The binder covers a mostly loop-built surface of pseudoazurin, a bacterial copper protein that carries electrons. This surface includes a methionine-rich hydrophobic patch, an acidic loop and a helix with charged side chains.

Target sequence: MKTWLVAAWLCCSAGMATAAEHTVQMLNSGPEGSMVFSPQYLTVAVGDTVRFKAVNSGHYVRSLALPDGVEPWLSEEDQDYSVRIDQPGVYFYMCPPHLMMAMVGIIQAGAPVNLAQVREVAADKRGRILMNGPRFDALLGRLR

The binder is an antibody Fv with this starting sequence: VH: EVQLVQSGPELKKPGASVKVSCKASGYTFTFFVINWVRQAPGQGLEWMGWIFVAIGVPTYADDFKGRFVFSLDTSVSTAYLQISSLKAEDTAVYYCERQSLKSNWGQGTLVTVSS VL: DIQVTQSPSSLSASVGDRVTITCITSTDRNDDLNWYQQKPGKVPKLLISGMILLIPGVPSRFSGSGSGTDFTLTISSLQPEDVATYYCLQEYGLGPTFGQGTKVEIK

Here is the predicted structure of the unmutated complex.
Amino acid sequence: MKTWLVAAWLCCSAGMATAAEHTVQMLNSGPEGSMVFSPQYLTVAVGDTVRFKAVNSGHYVRSLALPDGVEPWLSEEDQDYSVRIDQPGVYFYMCPPHLMMAMVGIIQAGAPVNLAQVREVAADKRGRILMNGPRFDALLGRLR
Amino acid sequence: EVQLVQSGPELKKPGASVKVSCKASGYTFTFFVINWVRQAPGQGLEWMGWIFVAIGVPTYADDFKGRFVFSLDTSVSTAYLQISSLKAEDTAVYYCERQSLKSNWGQGTLVTVSS
Amino acid sequence: DIQVTQSPSSLSASVGDRVTITCITSTDRNDDLNWYQQKPGKVPKLLISGMILLIPGVPSRFSGSGSGTDFTLTISSLQPEDVATYYCLQEYGLGPTFGQGTKVEIK
């Protein structure tokens, strides 16, 4: 009697969702151009983890705008860095020494609850961009 | 290991010129900005400006537009600060710096201007 | 250029005291303010990036706070090795500006 229910339960449990891990590479040159996070725009689920990989030297991750309740990000230079995405919203970040080359990225989890904040911060940072300005503008233009 | 090694101390007379060097190693020179910072004896730090190495474009703080010129020799990974028509008030330590979490500063170059 | 006023210019405190250093900027666009420590005869060292982000290896008694035009570096319990001059650096736009510095001494 209970043996068939246990067998049916084991067959049905294969569909249980698990948190995913995503990778963002920190590159001197990538598909999107020079001094770039790849991918620049990453969609994730709340509960997922993002690993930043220091593929080339001279890079680190600093947050620019995060959803309410998220602690600011600062990685060590040239080290891999992992963050868990616990809140819905837009996670806007940069590599500080390469901000003028538009080395920024976006992670979106669920509804973009802090979209106005991200756009305001991006407008403030736009004046510091000396190279790859169209790439910066295109990235921010994808926000919805 | 990132290093910025500056040229040695300079003693100059008013009206002369000086060129301070800042040799970088341990990273790709063209991918970063070099900042120049002045500190007169017993005084605070003054940001003088920066040079974007990739394209050789300098930016100067208002007080440093004129007699101060930033330049590069990328073949030897070296940034330069040239000061013309030296004045007594130019007496200071001059630092080069690369933006980093580890505070990559040159050791400083003392320029003394006296008659 | 943006103006930055740092206060006090100097202070003297006992070991264990709470120390507060303030920077006031001429613009409210100061989401990028750093704090540096310079010990006598040494090059400056970055302590705080982006107003609040403690640099790895910096003791947790150092903290940064503030928004708008008013920013503060706090040393929660002053130690003998904290004798130094402290500078804020405002990094908004293409023209960063140092504060005048605060010399901290042990009484």
């Amino acid at each position: 009697m209970k043996t068939w229910l246990v067998a049916a339960w084991l067959c049905c449990s294969a569909g249980m969702a698990t948190a995913a891990e995503h990778t963002v590479q920190m590159l001197n040159s990538g598909p999107e151009g020079s001094m770039v996070f790849s991918p620049q725009y990453l969609t994730v689920a709340v509960g997922d983890t993002v690993r930043f990989k220091a593929v080339n030297s001279g890079h680190y991750v600093r947050s620019l705008a995060l959803p309410d309740g998220v602690e600011p990000w600062l990685s060590e230079e040239d080290q891999d860095y992992s963050v868990r995405i616990d809140q819905p919203g837009v996670y806007f970040y940069m590599c500080p020494p390469h901000l003028m080359m538009a080395m920024v990225g976006i992670i979106q989890a669920g509804a973009p609850v802090n979209l106005a904040q991200v756009r305001e911060v991006a407008a403030d940072k736009r004046g510091r961009i000396l190279m790859n300005g169209p790439r910066f503008d295109a990235l921010l233009g994808r926000l919805r | 290991e990132v290093q910025l090694v500056q040229s040695g101390p300079e003693l100059k007379k008013p009206g002369a010129s000086v060129k301070v060097s800042c040799k970088a190693s341990g990273y790709t020179f063209t991918f970063f900005v070099i900042n120049w910072v002045r500190q007169a004896p017993g005084q605070g730090l003054e940001w003088m400006g920066w040079i974007f190495v990739a394209i050789g474009v300098p930016t100067y703080a208002d007080d440093f537009k004129g007699r101060f010129v930033f330049s590069l020799d990328t073949s030897v990974s070296t940034a330069y600060l040239q000061i013309s028509s030296l004045k007594a008030e130019d007496t200071a330590v001059y630092y080069c710096e690369r933006q980093s979490l580890k505070s990559n500063w040159g050791q400083g170059t003392l320029v003394t201007v006296s008659s | 250029d943006i103006q930055v006023t740092q206060s006090p210019s100097s202070l003297s405190a006992s070991v264990g005291d709470r120390v507060t250093i303030t920077c006031i900027t001429s613009t409210d666009r100061n989401d990028d303010l750093n704090w540096y420590q310079q010990k006598p005869g040494k090059v400056p060292k970055l302590l705080i990036s982006g107003m609040i982000l403690l640099i790895p290896g910096v003791p947790s008694r150092f903290s940064g706070s503030g928004s708008g035009t008013d920013f503060t570096l706090t040393i929660s319990s002053l130690q003998p090795e904290d004798v130094a001059t402290y500078y804020c650096l405002q990094e908004y736009g293409l023209g960063p500006t140092f504060g005048q510095g605060t010399k901290v001494e042990i009484k």

All structures here are modeled, and every effect on binding is a prediction drawn from them, not a measurement. Binder residues are labeled heavy or light, and unlabeled residues belong to the target. Numbering runs sequentially along each chain, without an antibody scheme.

At the start, the first two heavy loops cover the region around M35, P97, M100 and L130, while the third reaches E76 and E77. The light chain meets R62 and the helix residues D124, K125 and R128.

## Design 1: heavy 52

The heavy F52L variant is predicted to associate with the target more readily than the starting design. In CDR-H2, leucine keeps phenylalanine's contacts with M101, L130 and M131 but gives up M100. Heavy A54 and heavy I55 now reach M131 and heavy Q99 reaches P97, although heavy S100 loses its hydrogen bond to E77. The smaller hydrophobic side chain may let its neighbors settle closer. We carry this mutation forward.

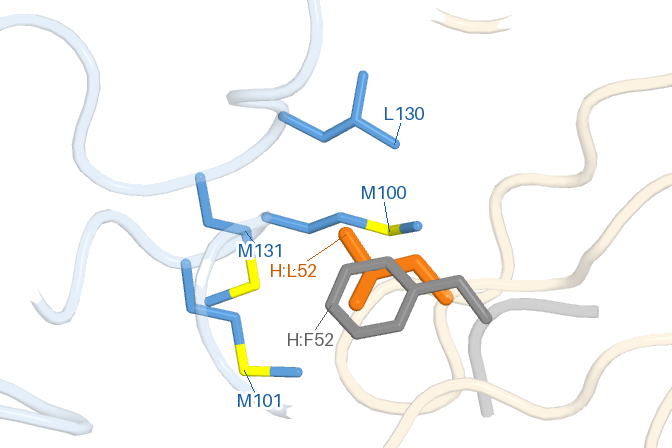
Heavy F52L beside M100, M101, L130 and M131, with the old side chain gray, the new one orange and target residues blue. Each close-up shows one of several predicted models, with close polar atoms joined by dashes; a bond that most other predictions lack is treated as absent in the text.

## Design 2: light 32

With light D32V applied, predicted binding stays about level with the best design so far. This CDR-L1 aspartate forms salt bridges with R62 and K125, whereas valine simply rests against R62. Other contacts shift both ways, and added heavy-chain packing on M100 and L130 may offset the lost charge pairing. The aspartate stays.

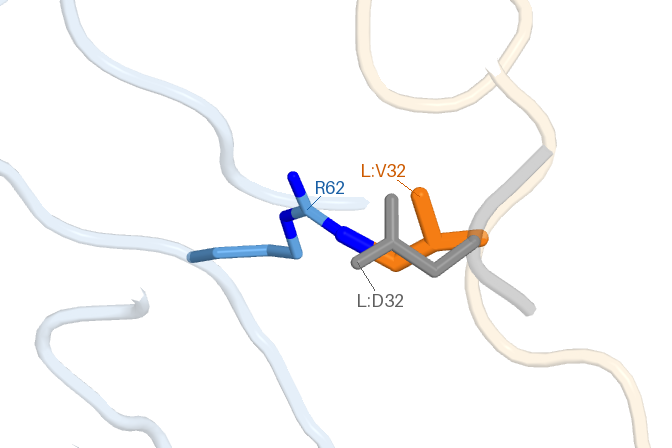
Light D32V beside R62, with the old binder overlaid on the new pose.

## Design 3: light 91 and 93

If we introduce light E91L + light G93L, the binder is expected to bind far less strongly. In CDR-L3, light 91 trades its salt bridge with R128 for a backbone hydrogen bond. Light 93 loses its own backbone bond to R128 and touches G127 instead. Depriving the arginine of an acidic partner is a plausible cost, but neither mutation is isolated. Both are discarded.

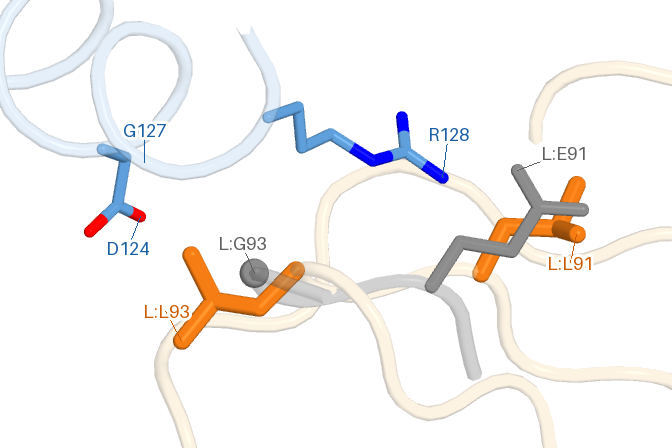
Light E91L + light G93L near D124, G127 and R128.

## Design 4: heavy 31

The heavy F31V variant is one to drop, with weaker predicted binding. In CDR-H1, valine preserves the packing against M35 and the backbone hydrogen bond to H98, but lacks the phenylalanine's contact with N28. Farther away, light I52 leaves P72. Nothing replaces these contacts, though we cannot tell whether either loss causes the decline.

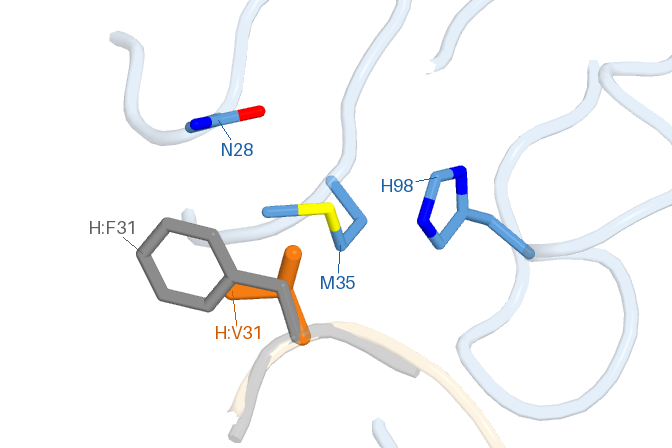
Heavy F31V beside N28, M35 and H98.

## Design 5: heavy 32 and 101, light 93

Should heavy F32P + heavy L101T + light G93Y be adopted, the target is predicted to be held far more weakly. Proline loses the contact with G58, and neighboring heavy F31 loses N28 and its backbone bond to H98, suggesting a distorted CDR-H1. Threonine in CDR-H3 hydrogen-bonds to the E77 backbone but no longer packs against E76 or E77. Tyrosine replaces glycine's backbone bond to R128 with packing on G127 and R128. Any of these could contribute, and we keep none.

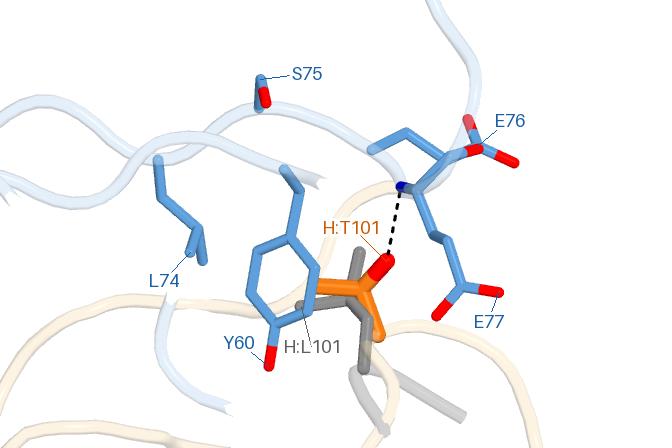
Heavy L101T beside Y60 and the stretch from L74 to E77.

## Design 6: heavy 31 and 99

The heavy F31D + heavy Q99E variant is computed to associate more readily than the best design so far. Aspartate keeps M35 and the backbone bond to H98 while losing N28, just as valine does, so that loss need not be harmful. Glutamate in CDR-H3 lies against P97 as glutamine does. The added negative charge may matter, but the contacts do not explain the gain. Both mutations go forward.

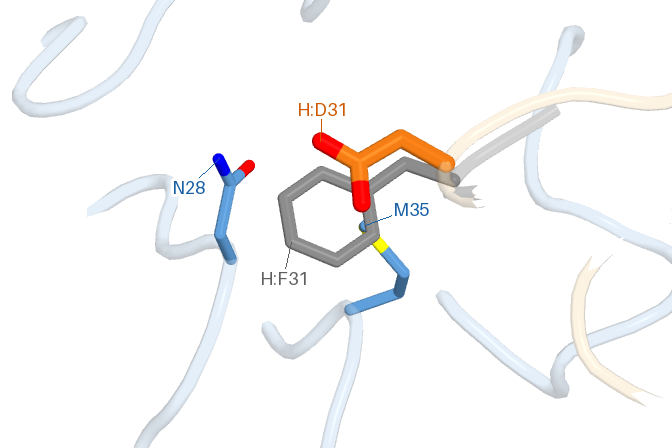
Heavy F31D beside N28 and M35.

## Design 7: heavy 101

With heavy L101R applied, predicted binding is reduced. Leucine lies against Y60, E76 and E77. Arginine packs against Y60, L74 and E77, hydrogen-bonds to the S75 backbone and forms a salt bridge with E76, while light L53 loses R62. A positive charge looks well suited to an acidic loop, but accommodating this long side chain and stripping away its water may cost more than the new bonds return. We keep leucine.

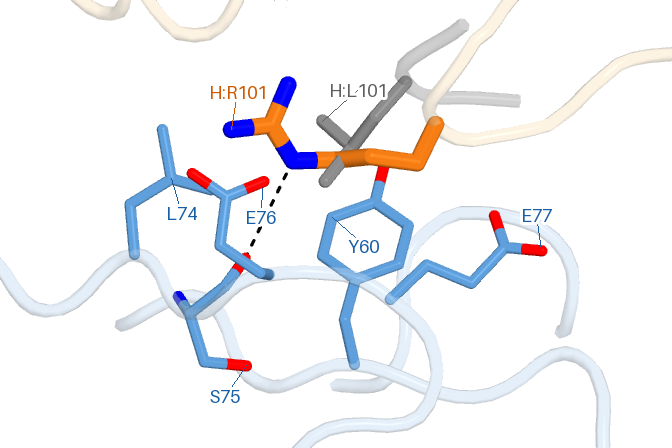
Heavy L101R beside Y60, L74, S75, E76 and E77.

## Design 8: heavy 52, light 30 and 55

If the binder takes heavy L52W + light N30G + light I55L, it is expected to bind much less strongly. Tryptophan adds M100 to leucine's contacts, but heavy A54 leaves M131, heavy L101 leaves E77, and light R29 loses its salt bridge to D124. Before and after, light 30 has no stable target contact and light 55 only grazes L74. Excess bulk at heavy 52 would fit design 1, although the light mutations could also alter their loops. We discard the set.

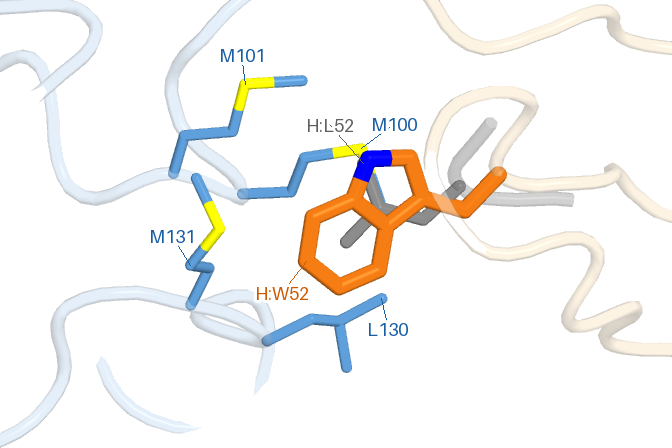
Heavy L52W against M100, M101, L130 and M131.

## Design 9: light 52, 54 and 92

The light I52Q + light L54F + light Y92E variant is predicted to bind worse and is dropped. In CDR-L2, light 52 still contacts P72 and light 54 still just brushes L74. In CDR-L3, a tyrosine packed against D124 becomes a glutamate close to that same acid. Repulsion is a reasonable suspect, though heavy L101 also loses E76 and E77, and light L53 loses R62.

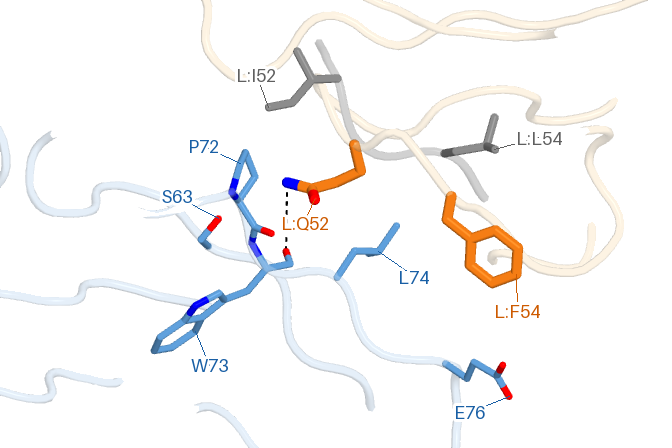
Light I52Q + light L54F near P72, W73 and L74, with the old binder overlaid on the new pose.

## Design 10: light 32

Should light D32W be adopted, the modeled hold on the target is about equally tight. Tryptophan exchanges the salt bridges to R62 and K125 for packing against R62, P72 and L74, with mixed gains and losses elsewhere. As with valine, nonpolar contact appears able to stand in for charge pairing here. The best design so far is unchanged.

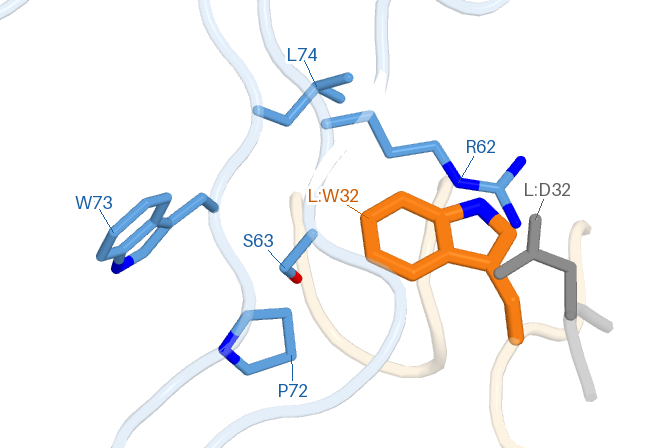
Light D32W near R62, P72 and L74, with the old binder overlaid on the new pose.

## Design 11: heavy 52, light 93

The heavy L52I + light G93E variant is predicted to associate less readily than the best design so far. Isoleucine keeps L130 and M131 but misses M101, perhaps because it branches closer to the backbone than leucine. Glutamate only skims D124, G127 and R128, and glycine's backbone bond to R128 disappears. This pair alone cannot tell us which loss matters, and neither mutation is retained.

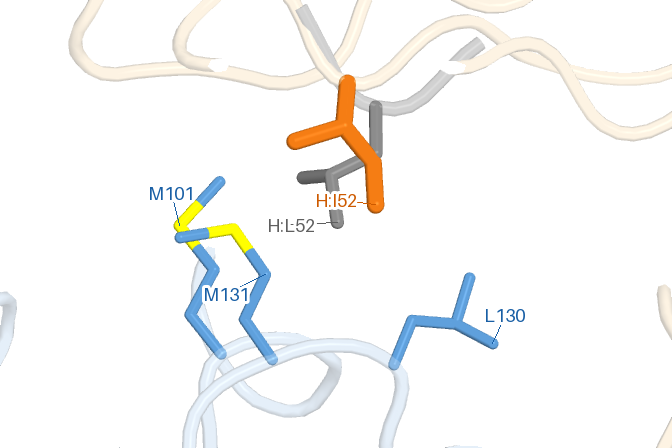
Heavy L52I beside M101, L130 and M131.

## Design 12: heavy 98, light 29 and 53

With heavy R98H + light R29N + light L53Y applied, computed binding falls sharply. The salt bridges from heavy R98 to E77 and from light R29 to D124 vanish, and neither replacement makes lasting contact with the target. Tyrosine in CDR-L2 keeps leucine's contacts and adds W73 and a hydrogen bond to S63. The lost charge pairs probably outweigh those additions. All are discarded.

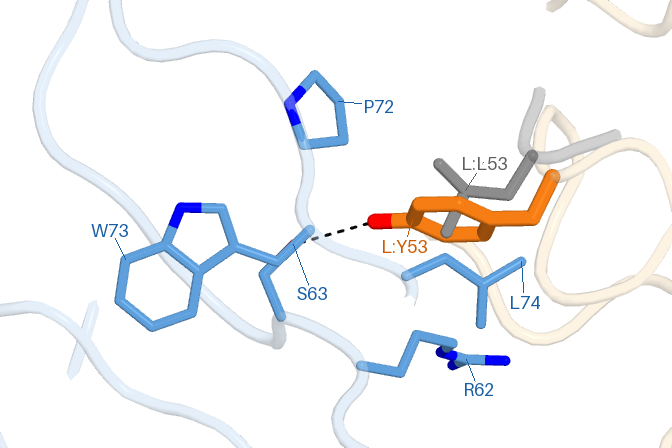
Light L53Y among R62, S63, P72, W73 and L74.

## Design 13: light 91

If we make light E91D, the binder is expected to bind about as strongly. The shorter acid still forms the salt bridge with R128, and heavy W50 gains contact with that arginine. Together with design 3, this suggests that charge matters more than length here. With no gain, glutamate stays.

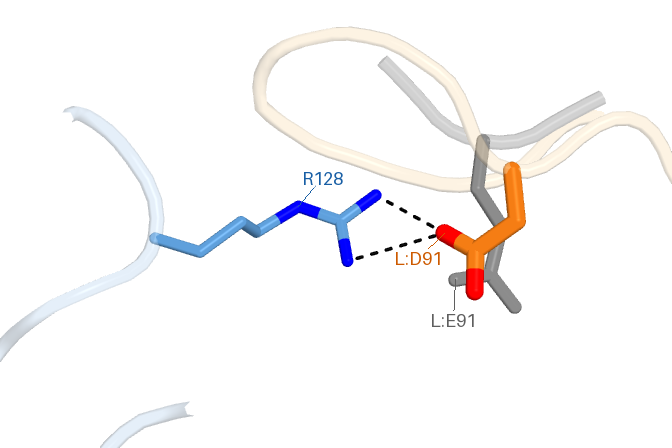
Light E91D beside R128.

## Design 14: heavy 99, light 29 and 52

The heavy E99D + light R29I + light I52V variant is set aside, since it is modeled to bind worse. Aspartate preserves the contact with P97, but isoleucine cannot form arginine's salt bridge with D124, and valine falls short of P72. Light E91 also loses its salt bridge to R128, and light S49 its hydrogen bond to R62. Replacing light R29 again accompanies a decline, though again alongside other mutations.

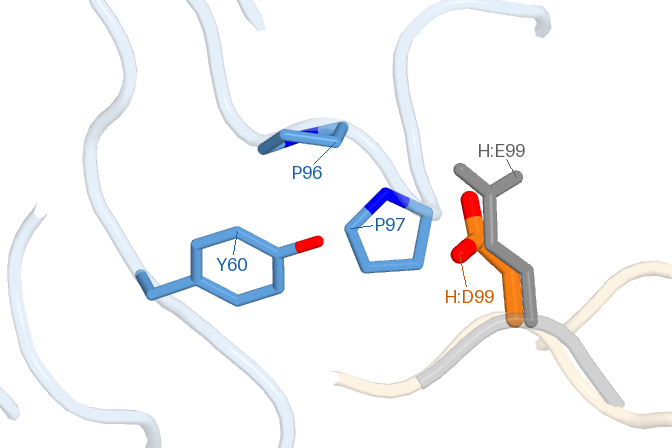
Heavy E99D near Y60, P96 and P97.

## Design 15: heavy 56, 58 and 101

Should heavy G56S + heavy P58T + heavy L101Q be adopted, the target is predicted to be held more tightly. Glutamine retains leucine's packing against Y60, E76 and E77 and hydrogen-bonds to the backbone of S75 and E77, while its own backbone bonds to E77. Next door, heavy K102 gains a salt bridge with D78.

A neutral amide may satisfy this loop without the cost of burying arginine's charge. The CDR-H2 positions make no persistent target contact before or after, but could act through loop shape, and heavy W50 does gain L130. We carry the whole set forward.

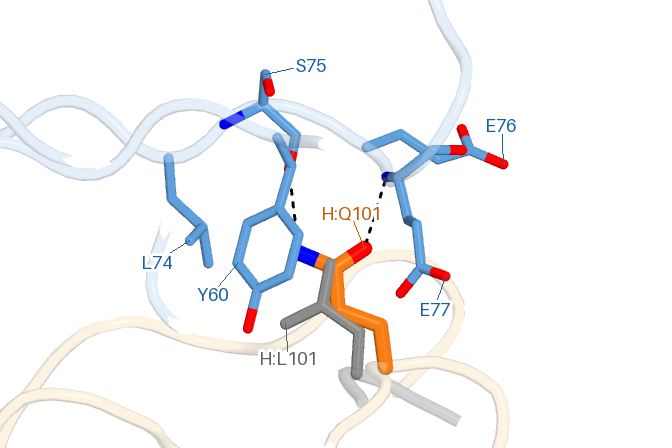
Heavy L101Q beside Y60, L74, S75, E76 and E77.

## Design 16: light 49

The light S49D variant is computed to associate about as readily as the best design so far. This framework position exchanges a hydrogen bond to R62 for packing and a salt bridge with it. Meanwhile, the salt bridges from heavy K102 to D78 and from light D31 to K125 disappear, which may cancel the local benefit. Serine stays.

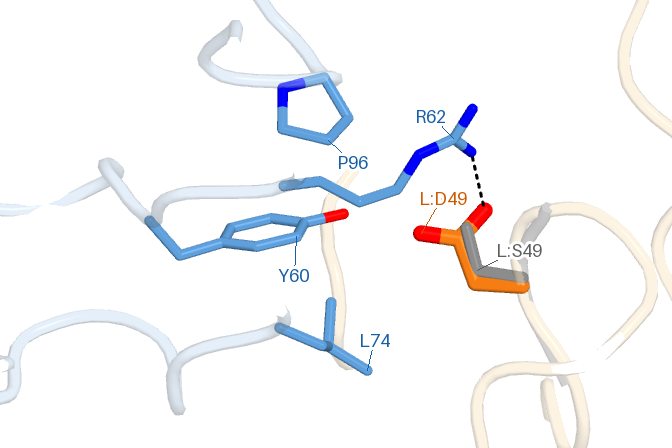
Light S49D near Y60, R62, L74 and P96.

## Design 17: light 93

With light G93E applied, predicted binding is roughly maintained. Glutamate keeps glycine's backbone hydrogen bond to R128 and adds no salt bridge. This points toward heavy L52I as the liability in design 11, though only tentatively, since the background differs and the backbone bond is lost there. We keep glycine.

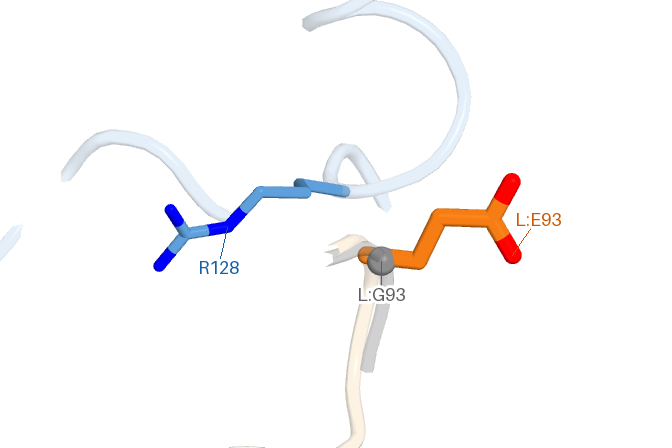
Light G93E beside R128.

## The resulting binder

The best design overall is design 15, predicted to bind far better than the start. It carries heavy F31D + heavy F52L + heavy G56S + heavy P58T + heavy Q99E + heavy L101Q, with the light chain unchanged.

Final sequence: VH: EVQLVQSGPELKKPGASVKVSCKASGYTFTDFVINWVRQAPGQGLEWMGWILVAISVTTYADDFKGRFVFSLDTSVSTAYLQISSLKAEDTAVYYCERESQKSNWGQGTLVTVSS VL: DIQVTQSPSSLSASVGDRVTITCITSTDRNDDLNWYQQKPGKVPKLLISGMILLIPGVPSRFSGSGSGTDFTLTISSLQPEDVATYYCLQEYGLGPTFGQGTKVEIK

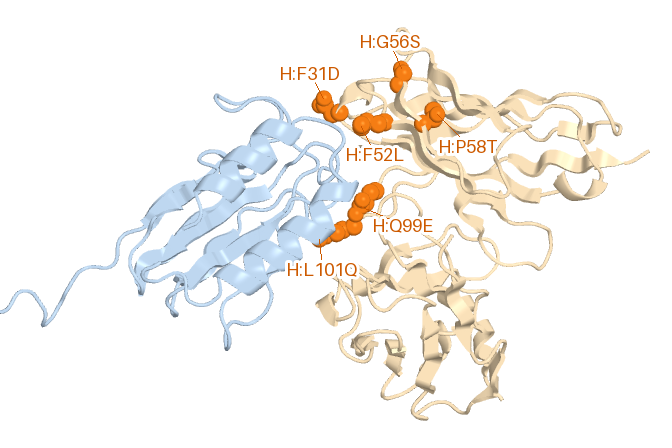
The final complex, with the target pale blue, the binder pale orange and side chains that differ from the start as orange spheres.

## What pseudoazurin asks of a binder

Over the hydrophobic patch, the predictions favor leucine at heavy 52, supported by nonpolar heavy F32, heavy W50, heavy A54 and heavy I55. They favor acids at heavy 31 and heavy 99, tested as a pair. Along the acidic loop, the preferred arrangement is a neutral, hydrogen-bonding glutamine at heavy 101, introduced together with heavy S56 and heavy T58, while basic heavy R98 and heavy K102 pair with E77 and D78.

At the helix, the predictions favor complementary charges: arginine at light 29 for D124, and either acid at light 91 for R128. Near R62 there is more freedom, since light 32 accepts aspartate, valine or tryptophan and light 49 accepts serine or aspartate.

The predictions argue against valine at heavy 31 and arginine at heavy 101. Less certainly, because the evidence comes from combined mutations, they also discourage tryptophan or isoleucine at heavy 52, proline at heavy 32, an acid at light 92 facing D124, and removal of the charged partners of E77, D124 and R128.